Client: The target is a helix-turn-helix transcriptional regulator from Clostridium: MYHFFSEIFYKLRKEYNYTQYKLGKLLNISRSTISKYESGDLFPATHTLIKIARVFKVSVDYLIGLSDER

The starting design is an 88-residue minibinder: PLSEDEVMDLLADAIDRAKSAEEAIAGIDRIVEEFPQFSTATLYKNLVDYYKRVLRTENPSPRRRRQLEEIVAILERRVAALEAAASQ

Predicted structure:
């Protein structure tokens, strides 16, 4: 069963104990964009998805729900 | 009690929801006053740095860009005033 990106992204942010503000700083995107990722109103572009994977040290496949393996 | 990052999260949310620069500044002022344990100048500097980065890296609408630029300019002037007062 695949996970939606928004649920996985929210879970990772909470695991790292980041606020939306702090995560936005790390990813060089606005806090409002982080909020939209978590609500499912926006899906990140490929380059941002890769950056998210690097920040959380997970695979892109995990982020998009294709794998349970990080 | 909230951490500095949590207060910054509230401040950014106020800016993100505001319909005008005036509304954003009013919201910022209310939040800053509520958390006197944090330096007002520091909170303003952090917002300036953050939104200057947003302006460089995201492509907001022309209207939103003007609003953010106005907010940043106001906060920069306030930082300068606070720093001048502190040196007297």
């Amino acid at each position: 069963m695949y996970h939606f990106f928004s649920e996985i992204f929210y879970k990772l942010r909470k695991e790292y104990n980041y606020t939306q503000y702090k995560l936005g700083k790390l990813l060089n995107i606005s806090r409002s964009t982080i909020s939209k990722y978590e609500s499912g109103d926006l899906f990140p572009a490929t380059h941002t998805l890769i950056k998210i994977a690097r920040v959380f040290k997970v695979s892109v496949d995990y982020l998009i729900g294709l794998s349970d393996e990080r | 009690p909230l951490s500095e990052d949590e207060v910054m999260d509230l401040l950014a949310d106020a800016i993100d929801r505001a319909k005008s620069a005036e509304e954003a500044i009013a919201g910022i002022d209310r939040i800053v006053e509520e958390f006197p344990q944090f330096s007002t100048a520091t909170l303003y500097k952090n917002l300036v740095d953050y939104y200057k980065r947003v302006l460089r890296t995201e492509n907001p609408s022309p209207r939103r860009r003007r609003q953010l630029e106005e907010i940043v300019a106001i906060l920069e002037r306030r930082v300068a005033a606070l720093e001048a007062a502190a040196s007297q």

Where do they meet?

Consultant: The site runs from Thr19 to Thr33 of the target. On binder helix 1, Asp9, Asp13 and Asp16 form salt bridges with target Arg31, and Met8 rests against target Tyr21. Binder Tyr50, Arg53 and Val54 on helix 3, with Glu58 in the following loop, cover the target's Asn28 to Ser30 loop. All structures and binding effects here are model predictions, not experimental findings.

Client: With that design as the baseline, what do p.Glu6Lys and p.Asp16Arg do to the strength of the complex?

Consultant: They are predicted to weaken it, so the baseline stays. Binder Glu6 only grazes target Thr19, while Asp16 pairs with target Arg31. The mutant has no reliable bound structure. Repulsion between two arginines is plausible, but the edits are not tested separately.

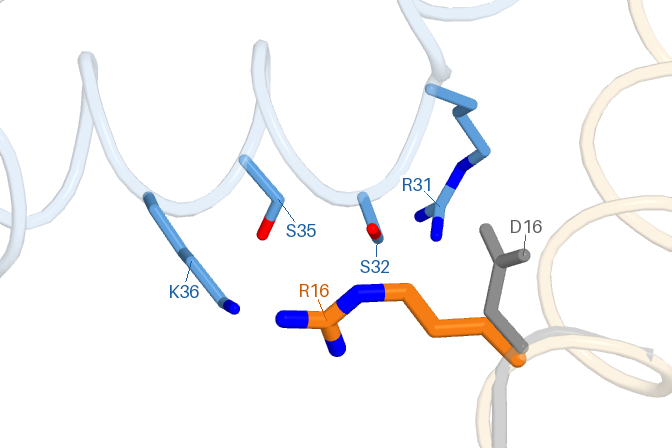
The p.Asp16Arg edit is overlaid on the baseline pose, with the old side chain gray, the new one orange, and target Arg31, Ser32, Ser35 and Lys36 blue. The close-ups each come from a single predicted structure, whose polar contacts are dashed; the text goes by what most predictions agree on, which may be fewer bonds.

Client: Do p.Thr57Asn, p.Val79Ala and p.Ser87Gly weaken the interaction?

Consultant: No, the modelled interaction is essentially unaffected, and the edits are not kept. Binder Asn57 gains a hydrogen bond to target Asn28, which threonine hardly reaches, but binder Arg53 loses its own, so the two may cancel. Positions 79 and 87, on binder helix 4, make no lasting target contact.

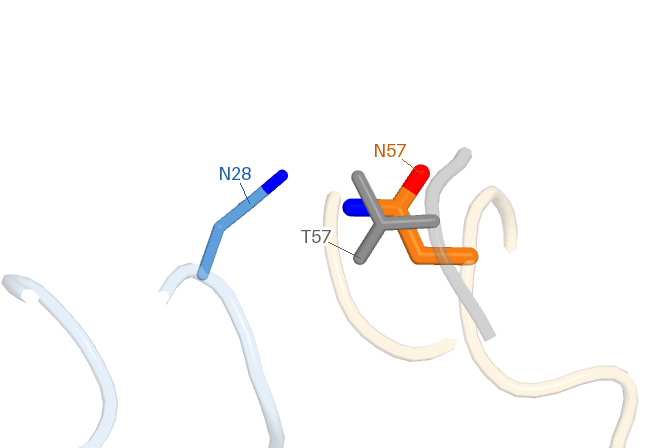
The p.Thr57Asn edit is shown beside target Asn28.

Client: Do p.Val54Asn and p.Glu58Asn hurt binding?

Consultant: Yes, they hurt predicted binding. Binder Val54 lies against target Ser30, and binder Glu58 hydrogen-bonds to that serine's side chain and backbone. The mutant cannot be placed with confidence. Asparagine is more polar than valine and shorter than glutamate, so either contact could suffer.

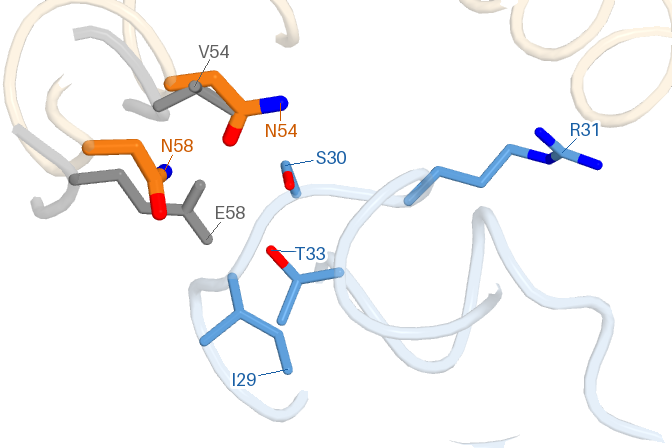
The p.Val54Asn and p.Glu58Asn edits appear with target Ile29, Ser30, Arg31 and Thr33.

Client: Is the mutant with p.Arg53Met and p.Thr57Asn worth pursuing for binding?

Consultant: Yes, it is predicted to bind far better, and it becomes the baseline. Binder Met53 gives up arginine's hydrogen bond to target Asn28 but lies against both Asn28 and Ile29. Binder Asn57 hydrogen-bonds to the target backbone at Asn28, and binder Asp5 now meets target Lys22. Since Asn57 brings no gain in the earlier mutant that retains Arg53, I infer that the flexible, nonpolar methionine matters, alone or together with asparagine.

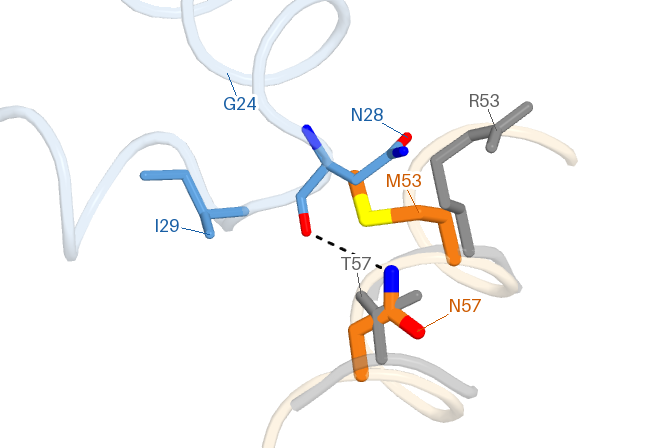
The p.Arg53Met and p.Thr57Asn edits are shown with target Gly24, Asn28 and Ile29.

Client: What do p.Ala12Thr and p.Ser87Gly do to affinity for the target?

Consultant: They reduce the computed affinity. On binder helix 1, Thr12 presses on target Tyr21, which alanine only brushes, while binder position 87 stays out of contact. However, binder Asp9 loses its salt bridge to target Arg31, and binder Tyr50 and Glu58 lose contacts with target Ile29. The branched threonine may nudge the interface out of register.

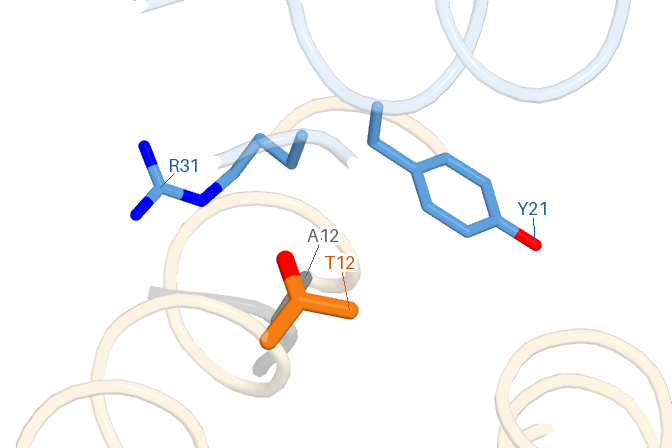
The p.Ala12Thr edit appears with target Tyr21 and Arg31.

Client: What do p.Glu6Phe and p.Glu58Gln do to the strength of the complex?

Consultant: They weaken it greatly in the model. Binder position 6 still only grazes target Thr19, and binder Gln58 keeps glutamate's contacts with target Ile29, Ser30 and Thr33. Binder Tyr50 loses its hydrogen bond to the target backbone at Ile29, but the contacts hardly explain so large a drop. Removing two negative charges may contribute.

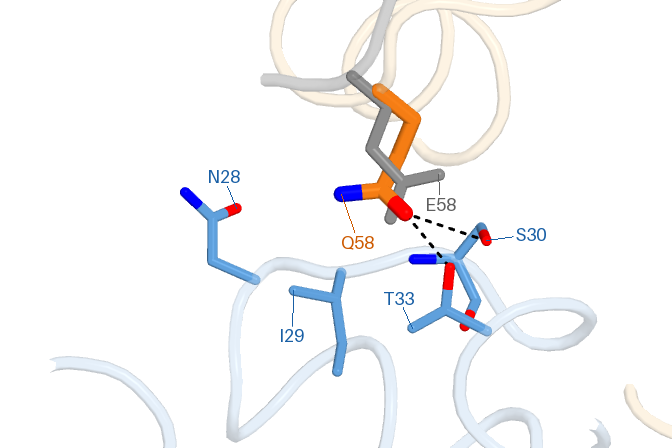
The p.Glu58Gln edit is shown with target Asn28, Ile29, Ser30 and Thr33.

Client: Do p.Tyr50Phe, p.Met53Ile and p.Glu58Val weaken the interaction?

Consultant: Yes, the predicted interaction is far weaker, with no dependable pose. Phenylalanine lacks the hydroxyl that binder Tyr50 offers the target backbone at Ile29 and Arg31, isoleucine is stiffer than methionine, and valine cannot reproduce glutamate's hydrogen bonds to target Ser30 and Thr33. This mutant cannot tell us which change matters.

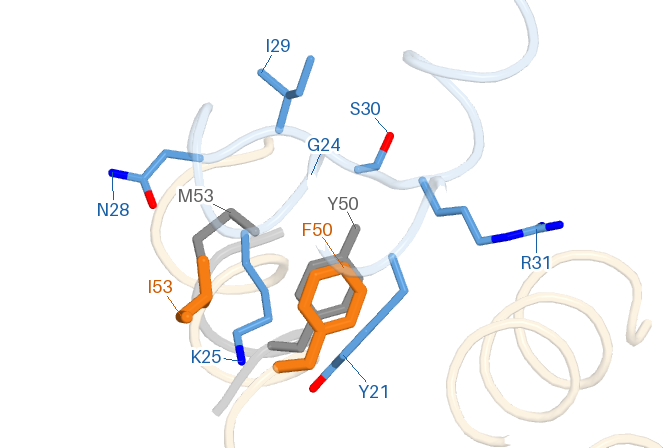
The p.Tyr50Phe and p.Met53Ile edits appear with target Tyr21, Lys25 and Asn28 through Arg31.

Client: Do p.Tyr50Lys, p.Met53Ala and p.Glu58Ala hurt binding?

Consultant: Yes, modelled binding suffers badly, and no convincing complex emerges. The alanines remove most of two side chains that hold the target loop, while lysine replaces a ring lying against target Tyr21 and Lys25. Lost packing, lost hydrogen bonds and charge repulsion are all possible causes.

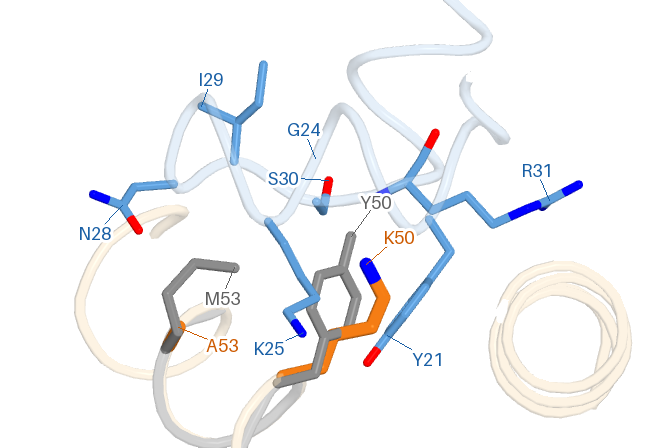
The p.Tyr50Lys and p.Met53Ala edits are overlaid on the baseline pose near target Tyr21, Lys25 and Asn28 through Arg31.

Client: Is the mutant with p.Asp16Thr, p.Met53Asn and p.Glu58Asp worth pursuing?

Consultant: No, it is expected to bind far worse, and its placement is uncertain. Threonine cannot form the salt bridge to target Arg31, and asparagine offers target Ile29 less nonpolar surface than methionine. Aspartate keeps the charge at binder position 58 but may fall short of target Ser30 and Thr33.

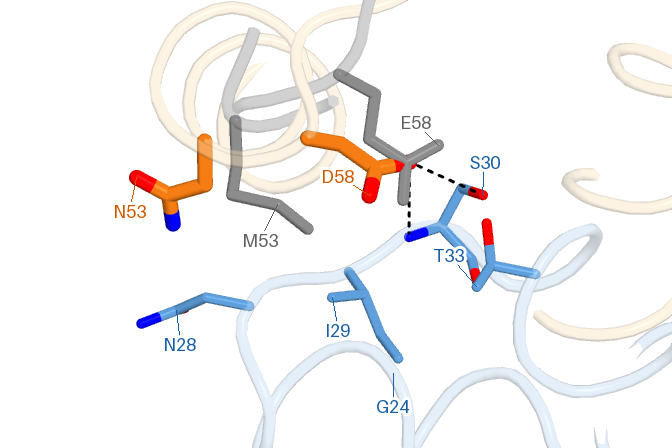
The p.Met53Asn and p.Glu58Asp edits are shown with target Asn28, Ile29, Ser30 and Thr33.

Client: What do p.Asp5Ala, p.Ala12Ser and p.Val54Ser do to affinity?

Consultant: They reduce predicted affinity sharply. Binder Ala5 loses aspartate's contact with target Lys22, and binder Ser54 only skims target Ser30, where valine fits closely. Binder Ser12, like alanine, scarcely reaches target Arg31. The smaller side chains at 5 and 54 probably leave the interface looser.

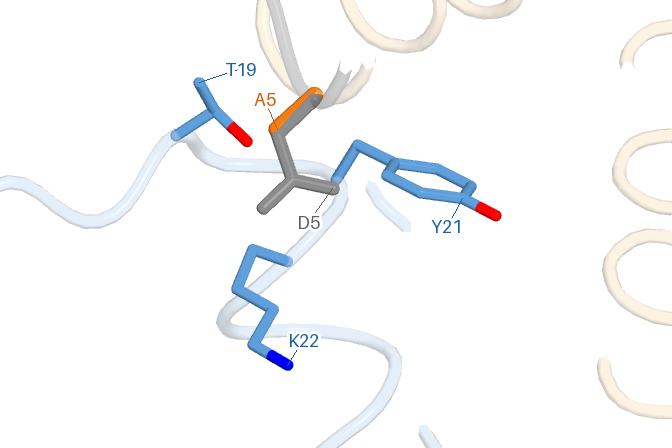
The p.Asp5Ala edit appears with target Thr19, Tyr21 and Lys22.

Client: What do p.Pro1Ser, p.Asn46His and p.Tyr50Phe do to the strength of the complex?

Consultant: They strengthen it in the prediction, and all three enter the baseline. Binder Phe50 gives up tyrosine's hydrogen bonds but keeps its packing against target Tyr21, Lys25 and Ser30 and extends it to Gly24 and Arg31. Binder position 1 stays off the target, and His46 on helix 3, like asparagine, just brushes target Tyr21. A snugger ring is the likeliest explanation, though it is not isolated. It also suggests that the earlier Phe50 mutant suffers from its accompanying edits.

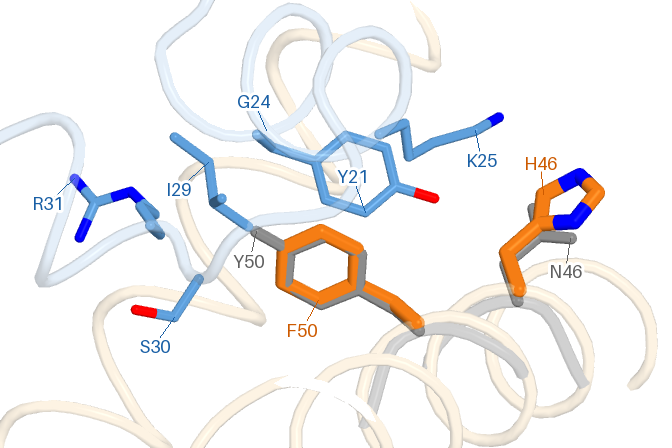
The p.Asn46His and p.Tyr50Phe edits are shown with target Tyr21, Gly24, Lys25 and Ile29 through Arg31.

Client: Do p.Glu6Thr and p.His46Arg weaken the interaction?

Consultant: Yes, the computed interaction weakens. Binder Arg46 gains a hydrogen bond to target Tyr21 but brings positive charge close to target Lys25, and binder Asp5 loses its contact with target Lys22. Binder position 6 still hardly meets target Thr19. Repulsion may outweigh the new bond.

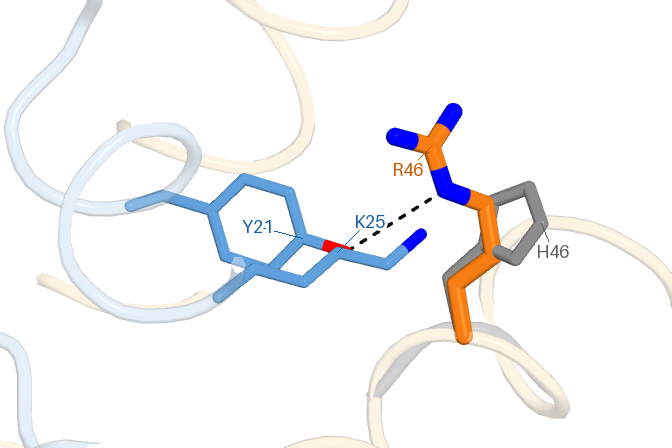
The p.His46Arg edit appears with target Tyr21 and Lys25.

Client: Do p.Asp9Gln and p.Asp13Tyr hurt binding?

Consultant: Yes, predicted binding falls steeply, leaving no trustworthy pose. In the baseline both aspartates pair with target Arg31, and binder Asp9 also hydrogen-bonds to the target backbone at Gln20 and Tyr21. A short carboxylate suits the exposed backbone amides at the start of a helix, and larger, neutral replacements probably disrupt this network.

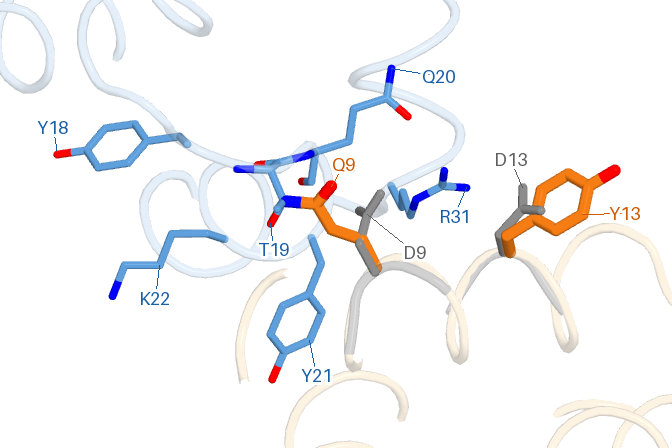
The p.Asp9Gln and p.Asp13Tyr edits are overlaid on the baseline pose near target Tyr18 through Lys22 and Arg31.

Client: Is the mutant with p.Ala12Ile and p.Glu58Arg worth pursuing?

Consultant: No, it is modelled as binding far worse, without a settled position on the target. Isoleucine may crowd target Tyr21 and Arg31, which alanine lightly touches. Arginine reverses the charge at binder position 58 and cannot accept hydrogen bonds from target Ser30 and Thr33 as glutamate does.

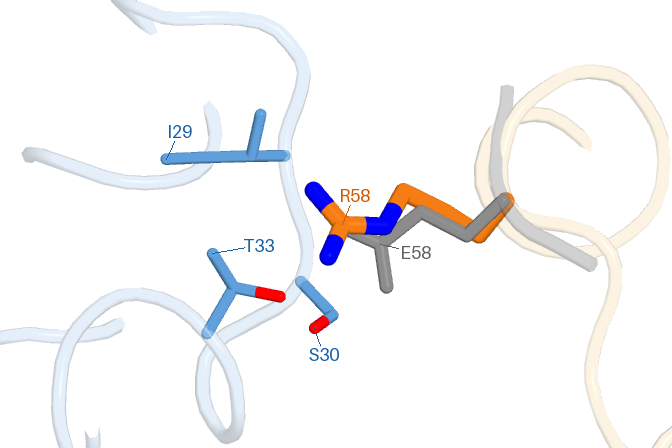
The p.Glu58Arg edit is overlaid on the baseline pose beside target Ile29, Ser30 and Thr33.

Client: What do p.Asp9Asn, p.Phe50Gln and p.Glu58Tyr do to affinity?

Consultant: They greatly reduce the expected affinity, and the new contacts cannot be read reliably. Asparagine resembles aspartate but lacks the charge for target Arg31, glutamine removes the ring beside target Tyr21, and tyrosine puts bulk where a carboxylate meets target Ser30. Any of these could be responsible.

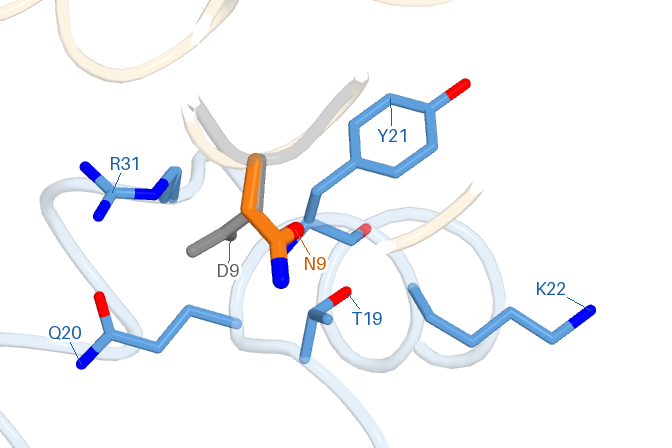
The p.Asp9Asn edit is overlaid on the baseline pose near target Thr19 through Lys22 and Arg31.

Client: What do p.Asp5Glu and p.Asp16Ser do to the strength of the complex?

Consultant: They are predicted to weaken it severely, with no clear binding mode. Glutamate lengthens the side chain that meets target Lys22, and serine cannot keep the salt bridge to target Arg31. Each mutant replacing binder Asp16 fares worse, which points to that charge, although other edits always accompany it.

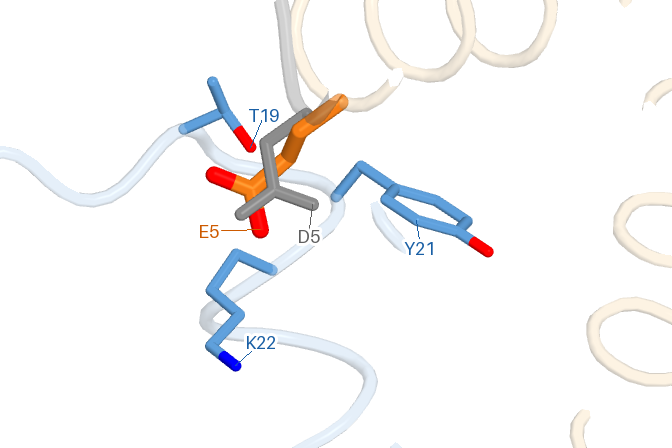
The p.Asp5Glu edit is shown with target Thr19, Tyr21 and Lys22.

Client: Do p.Met53Tyr and p.Asn57His weaken the interaction?

Consultant: Yes, the modelled interaction is much weaker, and the pose is unresolved. Binder Met53 fits against target Asn28 and Ile29, while binder Asn57 bonds to that loop's backbone. Two rigid rings may be unable to follow the same surface.

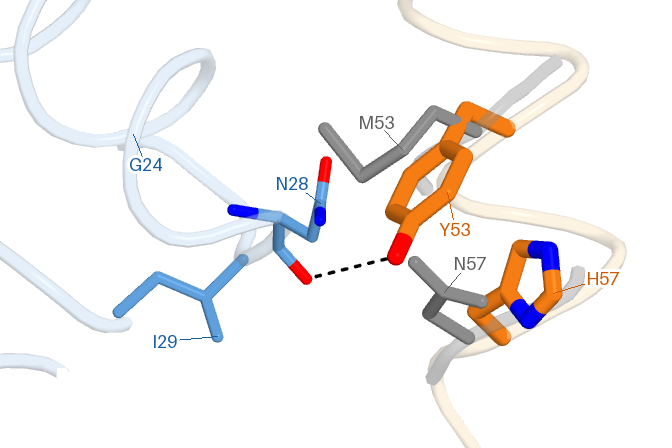
The p.Met53Tyr and p.Asn57His edits appear with target Gly24, Asn28 and Ile29.

Client: Which design comes out best overall?

Consultant: The one carrying p.Pro1Ser, p.Asn46His, p.Tyr50Phe, p.Arg53Met and p.Thr57Asn. It is predicted to bind far better than the start, with a confidently modelled interface. Its sequence is: SLSEDEVMDLLADAIDRAKSAEEAIAGIDRIVEEFPQFSTATLYKHLVDFYKMVLRNENPSPRRRRQLEEIVAILERRVAALEAAASQ

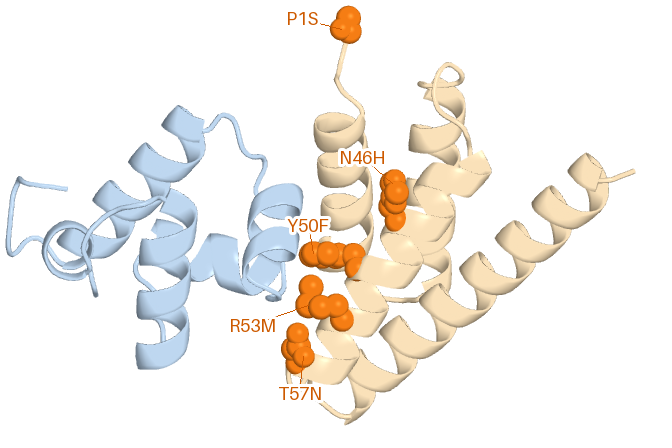
The final complex is shown with the target pale blue, the binder pale orange and the side chains that differ from the start as orange spheres.

Client: So what does this target want from a binder?

Consultant: The predictions favor two patches. The first is an acidic face on binder helix 1, where Asp9, Asp13 and Asp16 surround target Arg31 and Asp9 also holds the target backbone. Binder Asp5 and Met8 support it against target Lys22 and Tyr21, and alanine is preferred at binder position 12.

The second combines nonpolar packing with well-placed hydrogen bonds around the target loop. It uses a phenyl ring at binder position 50, a flexible methionine at 53 and valine at 54, with asparagine at 57 for the backbone of target Asn28 and glutamate at 58 for target Ser30 and Thr33.

The predictions disfavor removing the helix 1 aspartates, replacing binder Glu58, putting rings at 53 and 57 together, or adding positive charge near target Lys25 or Arg31. Every mutant combines edits, so these preferences for single positions remain inferences.